Editing a minibinder against the putative N-acetyltransferase YedL

The target is the putative N-acetyltransferase YedL from Alcaligenaceae, or possibly one domain of it.

Target sequence: METELDGRLLALRQALAISIALSTRGHPQATGMALELLDDLRSHADSTPADAPFDAPVWVQGAQDELEQISRLVRAFTQTQD

Starting binder: MRPLRNVVRAMANVNPDSSDDIIELIEVTIDLIDELVETVSGDRALVRLLKKLKGLLQAFIRFVRADS

Here is the predicted structure of the unmutated complex.
């Protein structure tokens, strides 16, 4: 049950990273903006107030970790020249 | 599961020089996000995050179409 959801999230991670990298290829400012937005989402859980409960569900924690992995993959795809 | 299979196929077959292939990958990724939203519908924070990611992908479809 959890294994099936993990597979879908892993596929989403890969698909988002490839989609962002390919759609912004040749436009480094667009890539940078996408990475900044991903970092904002990861850091703030954008819809969460500053005084939100600290006992967030396990899914929220997994999604934040997933956003970090997506950002790493996008950076890797854009840094292949280095 | 149909959206997952479509995403895996689209990633394996995408031609990075083809705007149509890039848009197809984004569209099937949006379908996967929609399925996940239904699956986790009781978790408002996760639903909001998934919907924001969907909005980002929809913006990239418009970006790719404008650039082609």
């Amino acid at each position: 049950m959890e294994t099936e959801l993990d597979g879908r999230l892993l596929a989403l991670r890969q698909a988002l990273a490839i989609s962002i990298a390919l759609s912004t290829r040749g436009h480094p400012q667009a890539t940078g903006m996408a990475l900044e937005l991903l970092d904002d989402l990861r850091s703030h859980a954008d819809s969460t107030p500053a005084d939100a409960p600290f006992d967030a569900p396990v899914w929220v924690q997994g999604a934040q970790d997933e956003l970090e992995q997506i950002s790493r993959l996008v950076r890797a795809f854009t840094q292949t020249q280095d | 599961m149909r959206p997952l299979r479509n995403v895996v196929r689209a990633m394996a077959n995408v031609n990075p020089d083809s705007s149509d292939d890039i848009i197809e990958l984004i569209e099937v990724t949006i379908d996967l996000i929609d399925e996940l939203v239904e699956t986790v519908s009781g978790d408002r924070a996760l639903v909001r995050l998934l919907k924001k990611l969907k909005g980002l992908l929809q913006a990239f479809i418009r970006f790719v179409r404008a650039d082609s």

All structures and binding effects described here are computed, and none has been measured.

Round 1. Asp17Arg reverses the charge of a binder loop residue that forms a salt bridge with target Arg25. The substitution is predicted to reduce affinity sharply, so the starting design remains the current lead. The variant cannot be placed reliably on the target, probably because an attraction has become a repulsion between two arginines.

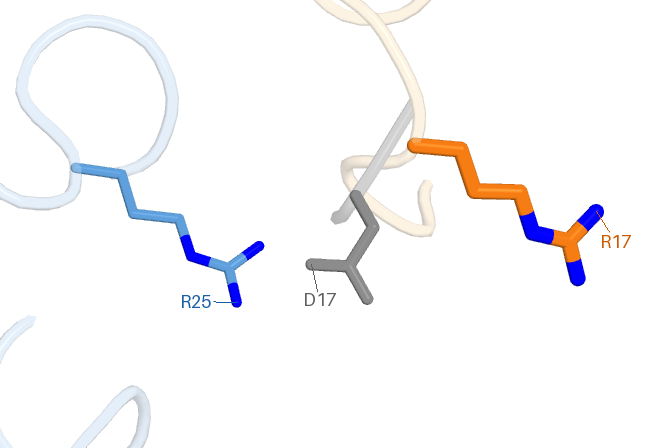
Asp17Arg beside target Arg25, with the old side chain in gray, the new one in orange and the target in blue. The close-ups each come from a single predicted structure, whose polar contacts are dashed; the text counts only contacts that most of the models share.

Round 2. Ile22Leu moves a methyl branch on a side chain in binder helix 2 that rests against target Leu22 and Ser23. Swap it in and the binder ends up weaker in the prediction, so isoleucine stays. No dependable bound structure emerges. The two side chains are similarly greasy, which suggests that shape matters here.

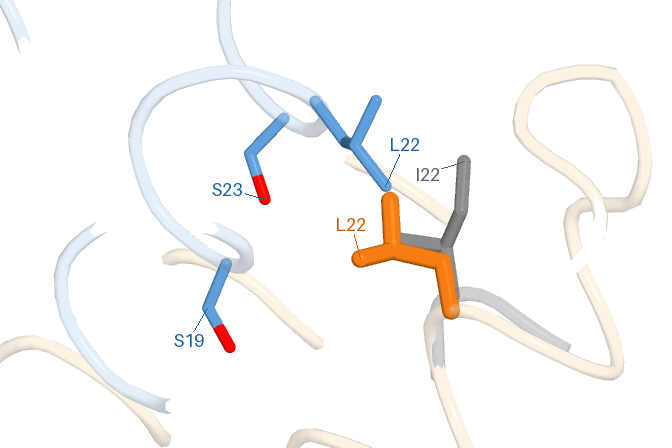
Ile22Leu with target Ser19, Leu22 and Ser23.

Round 3. Val40Phe enlarges a helix 2 residue that has no consistent contact with the target. For predicted binding, the edit is neutral, and it is not kept. The ring reaches target Leu5, and binder Asp67 comes against target His27, but these additions seem too peripheral to matter.

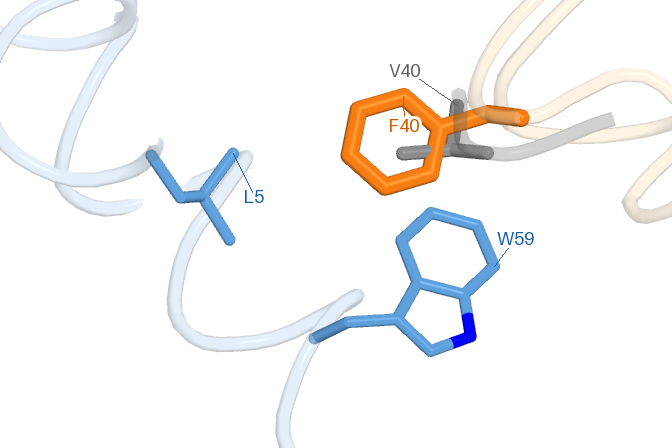
Val40Phe with target Leu5 and Trp59.

Round 4. Leu32Gln puts an amide in helix 2, where leucine lies against target Arg8, Ala11 and Leu12. This edit worsens modelled binding considerably and is dropped. The bound arrangement becomes uncertain. A likely reason is that glutamine must shed water to enter a largely nonpolar patch, with few hydrogen bonds available in return.

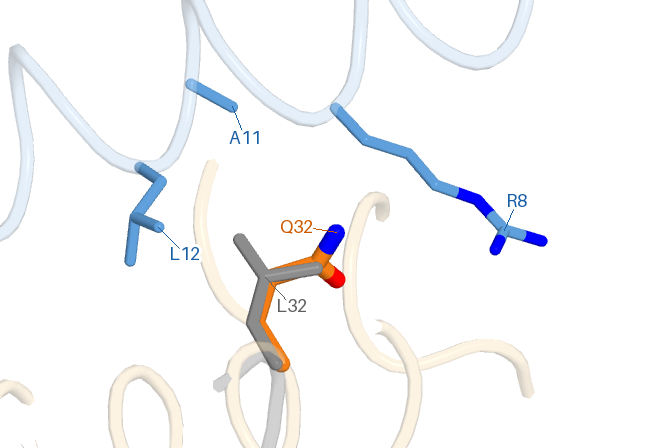
Leu32Gln with target Arg8, Ala11 and Leu12.

Round 5. Leu25Tyr brings an aromatic ring to the helix 2 position that touches target Ile18. The substitution greatly reduces predicted affinity, and the current lead stands. There is no trustworthy complex to inspect, but the site may be fitted closely to leucine's shape and unable to take a long, rigid ring.

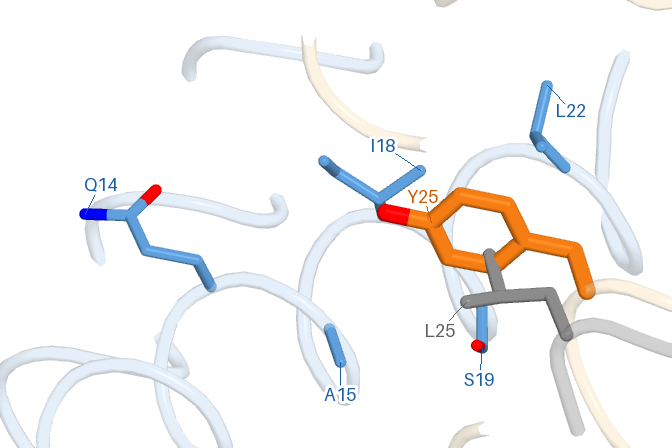
Leu25Tyr with target Gln14, Ala15, Ile18, Ser19 and Leu22.

Round 6. Lys52Asn shortens and neutralizes a helix 3 residue that leans on target Leu41. Swap it in and the design is expected to bind much like the current lead, which keeps its lysine. Asparagine still reaches Leu41, while binder Leu36 picks up target Leu12 and binder Thr39 loses its hydrogen bond to target Arg8. The positive charge at position 52 appears dispensable.

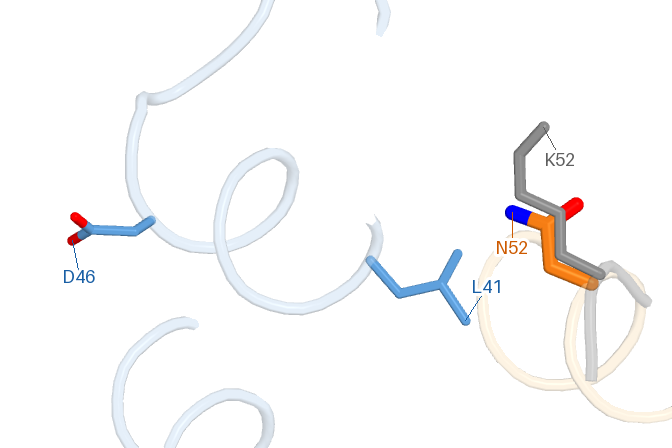
Lys52Asn with target Leu41 and Asp46.

Round 7. Leu49Arg introduces a charge in helix 3, where leucine nestles against target Leu41 and Leu67. For computed binding, the edit is severely detrimental, and it is discarded. No convincing bound structure results, plausibly because burying a charged group among leucines is costly.

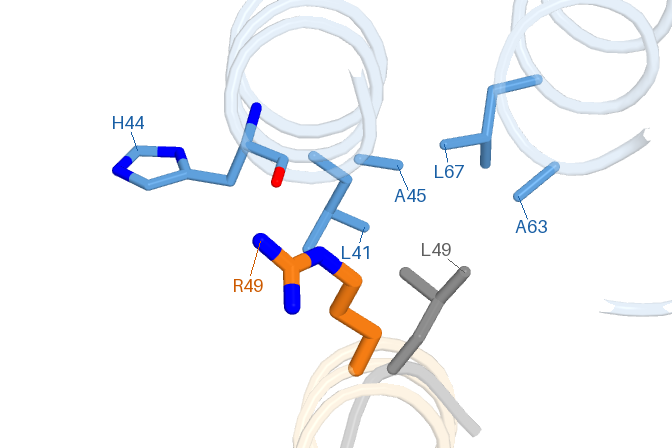
Leu49Arg with target Leu41, His44, Ala45, Ala63 and Leu67.

Round 8. Consider Ile26Gln, at a helix 2 position that only grazes target Ser19 and Ser23. It leaves predicted binding about where it was and is not carried forward. Glutamine hydrogen bonds to both serines. Elsewhere, binder Val40 gains target Leu5, binder Leu53 takes over from Thr29 against target Leu16, and binder Leu32 loses target Ala11. The new hydrogen bonds may simply replace ones made with water.

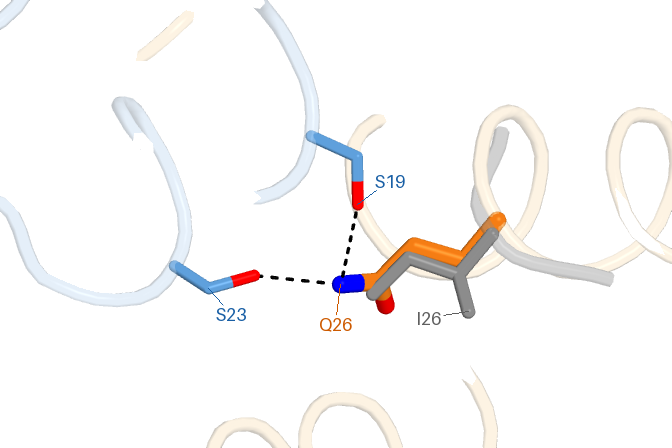
Ile26Gln with target Ser19 and Ser23.

Round 9. Ile33Phe enlarges a helix 2 side chain that meets target Leu12. The substitution lowers predicted affinity, so it is set aside. The variant's contacts cannot be assigned with confidence, though the ring may be too bulky for the space between the helices.

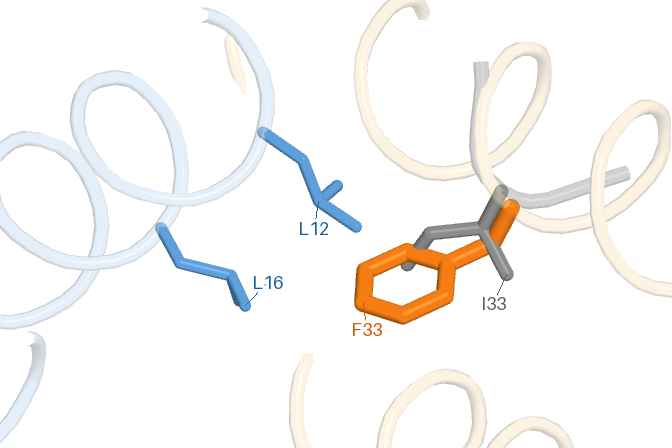
Ile33Phe with target Leu12 and Leu16.

Round 10. Phe63Tyr adds a hydroxyl to a helix 3 ring that sits against target Ser23 and His27. Swap it in and the modelled binder ends up weaker, leaving the current lead unchanged. Tyrosine keeps those partners and adds target Ala30, while binder Leu53 reaches target Leu16. These contacts do not explain the loss, although partly burying the hydroxyl could carry a cost.

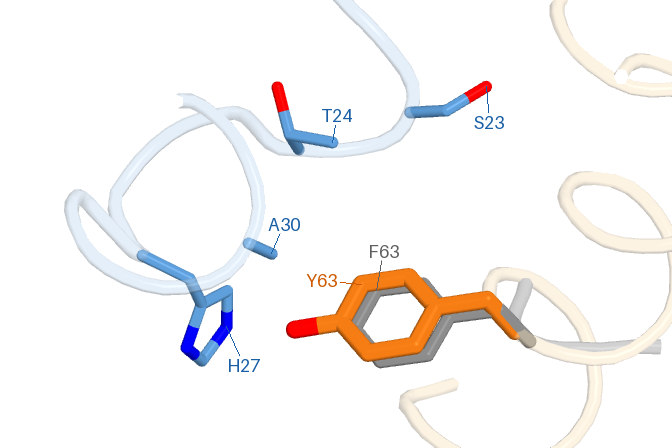
Phe63Tyr with target Ser23, Thr24, His27 and Ala30.

Round 11. Leu25Trp puts a double ring in place of the helix 2 leucine that contacts target Ile18. For predicted binding, this is highly detrimental, and leucine is retained. As with tyrosine, the binder finds no reliable position on the target, which fits a snug site with little room for aromatics.

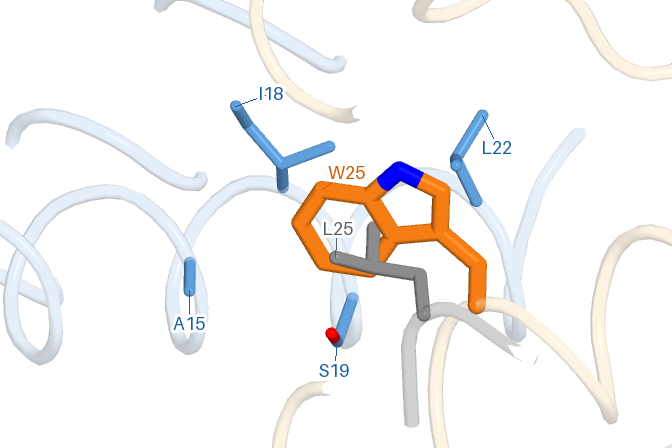
Leu25Trp with target Ala15, Ile18, Ser19 and Leu22.

Round 12. Consider Thr39Trp, which replaces a helix 2 residue that hydrogen bonds to target Arg8. It has little effect on computed binding and is not adopted. Tryptophan spreads across target Glu4, Leu5 and Arg8. Either that packing offsets the lost hydrogen bond, or this edge of the interface contributes little.

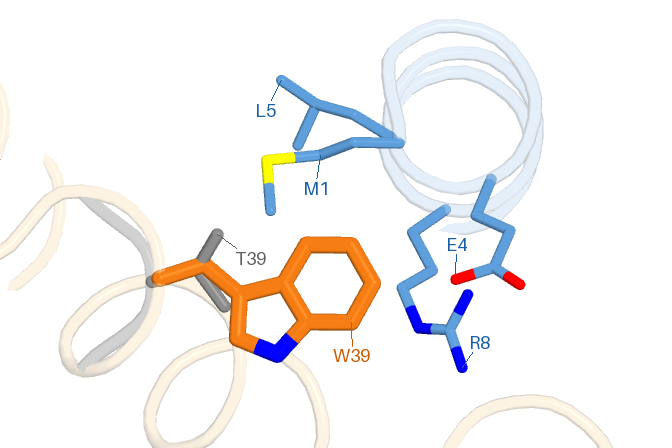
Thr39Trp with target Met1, Glu4, Leu5 and Arg8.

Round 13. Leu25Ile keeps the size of the binder side chain facing target Ile18 but moves its branch closer to the backbone. The substitution is predicted to reduce affinity, though less than the aromatics do, and it is dropped. The complex is again uncertain. Together, the variants at this position suggest that leucine's shape matters as well as its volume.

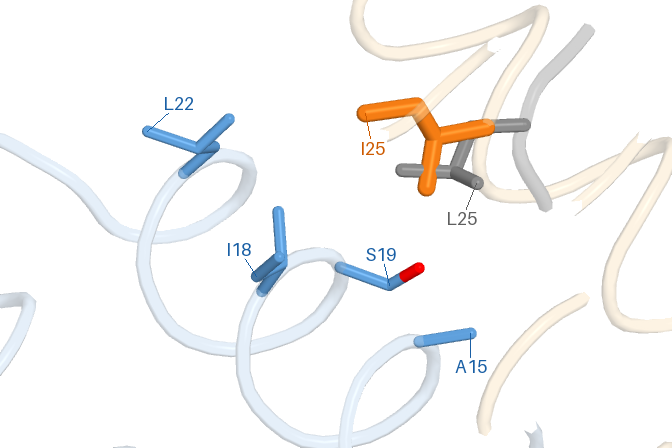
Leu25Ile with target Ala15, Ile18, Ser19 and Leu22.

Round 14. Asp43Asn removes a negative charge from the loop between binder helices 2 and 3, where aspartate just brushes target Trp59. Swap it in and the design ends up a stronger predicted binder, becoming the current lead. Asparagine settles against Trp59, and binder Leu56 gains contact with target Leu37. A neutral amide is probably easier than a carboxylate to hold beside the indole ring.

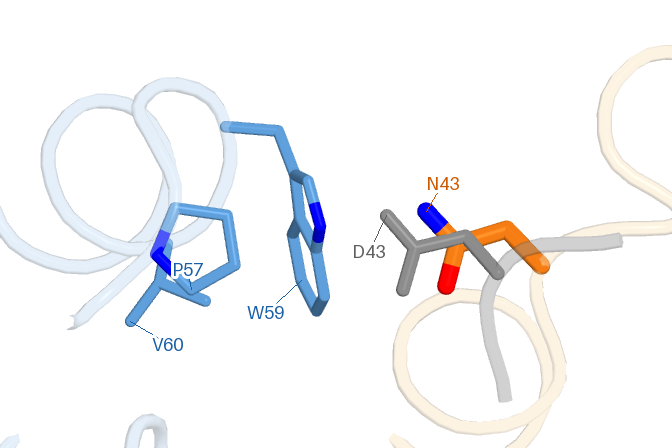
Asp43Asn with target Pro57, Trp59 and Val60.

Round 15. Phe60Leu trims a helix 3 residue that touches target Ile20, Ser23, Thr24 and Ala34. For modelled binding, the edit is beneficial, and it joins Asp43Asn in the current lead. Leucine keeps Ile20 and Ser23 but gives up Thr24 and Ala34, while binder Leu56 now also reaches target Ile20. The smaller side chain may let the helix seat more comfortably.

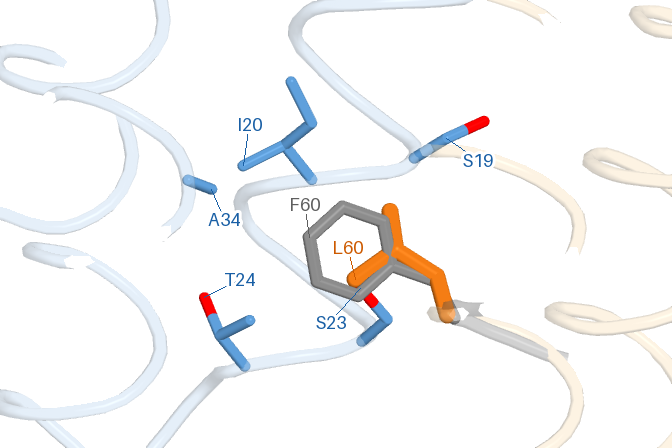
Phe60Leu with target Ser19, Ile20, Ser23, Thr24 and Ala34.

Round 16. Consider Leu49Ile, which reshapes the helix 3 side chain lying against target Leu41 and Leu67. Predicted binding hardly moves, so leucine stays. Isoleucine holds on to Leu67 and trades Leu41 for target Ala45, while binder Leu36 and Leu53 gain target Leu12 and Leu67, respectively. Given the arginine result, nonpolar character seems more important here than exact shape.

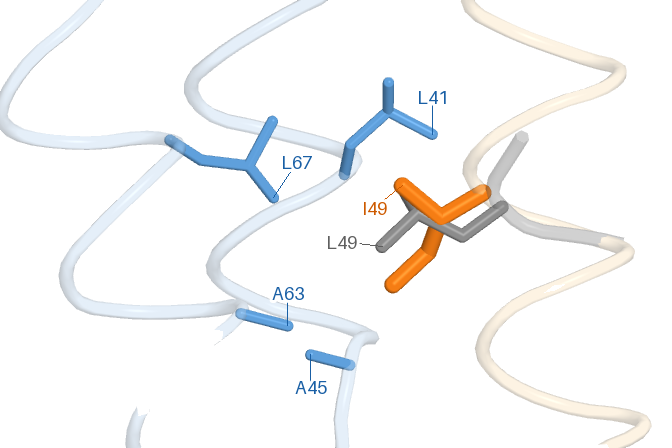
Leu49Ile with target Leu41, Ala45, Ala63 and Leu67.

Round 17. Phe63Leu removes a helix 3 ring that, in the current lead, contacts target Ser23, His27 and Ala30. The substitution is neutral with respect to predicted affinity and is not kept. Leucine touches target Thr24 and His27. Binder Leu56 gains target Ala34, and binder Pro16 loses its packing against target Leu22. Aromaticity looks optional here, which points to the hydroxyl as tyrosine's likely problem.

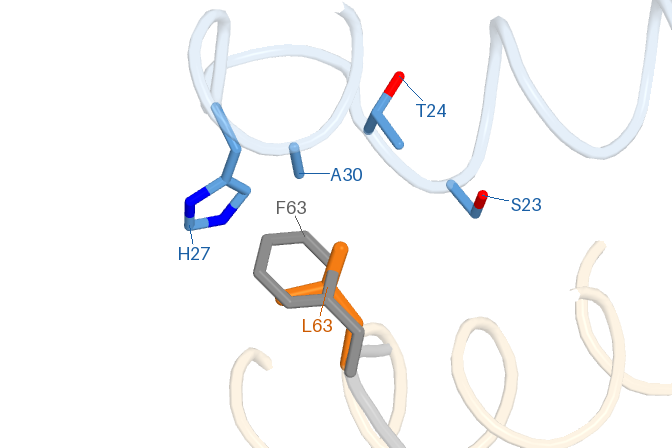
Phe63Leu with target Ser23, Thr24, His27 and Ala30.

Round 18. Ala45Gly deletes a methyl group near the start of helix 3 that rests on target Trp59. Swap it in and the binder ends up stronger in the prediction, so the edit enters the current lead. Glycine only skims Trp59, and the contacts alone do not account for the gain. Extra room or backbone freedom may help the neighboring binder loop fit around the ring.

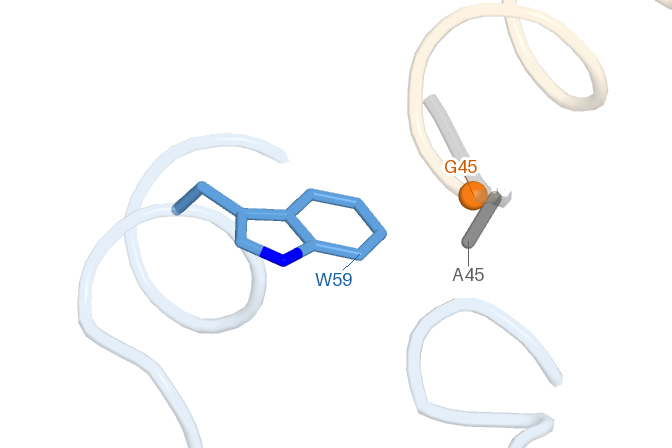
Ala45Gly with target Trp59.

Round 19. Leu49Ile returns, now with Gly45 nearby in the binder, again replacing a leucine that contacts target Leu41 and Leu67. For computed binding, it is neutral, and the current lead is unchanged. This time isoleucine lies only against target Ala45, and binder Leu56 loses target Leu37. The position appears to tolerate either aliphatic side chain despite the shifting contacts.

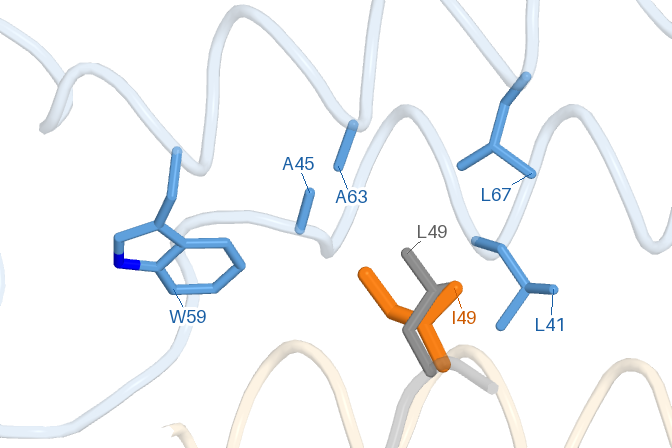
Leu49Ile with target Leu41, Ala45, Trp59, Ala63 and Leu67.

The best design overall comes from round 18. It carries Asp43Asn, Ala45Gly and Phe60Leu, has a confidently modelled interface, and is predicted to bind far better than the starting design.

Final binder: MRPLRNVVRAMANVNPDSSDDIIELIEVTIDLIDELVETVSGNRGLVRLLKKLKGLLQALIRFVRADS

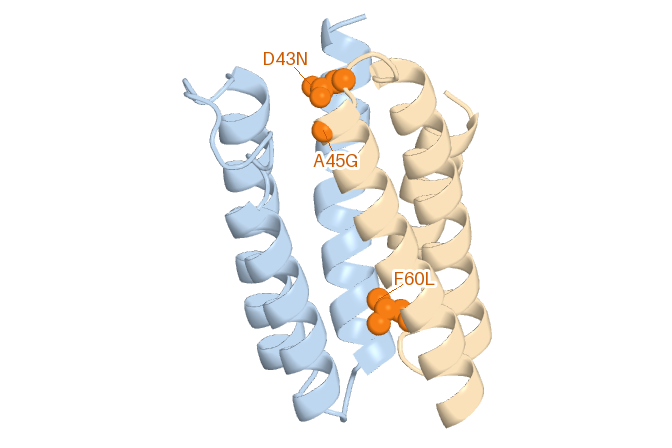
The final complex, with the target in pale blue, the binder in pale orange and the changes Asp43Asn, Ala45Gly and Phe60Leu as orange spheres.

Against this target, the predictions favor a closely fitted, mostly aliphatic surface. On binder helix 2, that means Ile22, Leu25, Leu32 and Ile33, which run along the target helix bearing Leu12, Ile18 and Leu22. On binder helix 3, they favor leucine or isoleucine at 49, leucine over phenylalanine at 60, and phenylalanine or leucine at 63. They also favor acidic Asp17 in the binder opposite target Arg25, and neutral Asn43 with small Gly45 beside target Trp59.

The binder edits to avoid, according to the predictions, are a positive charge at 17 or 49, a polar amide at 32, aromatic bulk at 25 or 33, and tyrosine at 63. Even exchanging leucine and isoleucine costs predicted affinity at 22 and 25. Binder positions 26, 39, 40 and 52 tolerate the edits tried but gain nothing from them, so an added contact or hydrogen bond is not enough reason to expect tighter binding.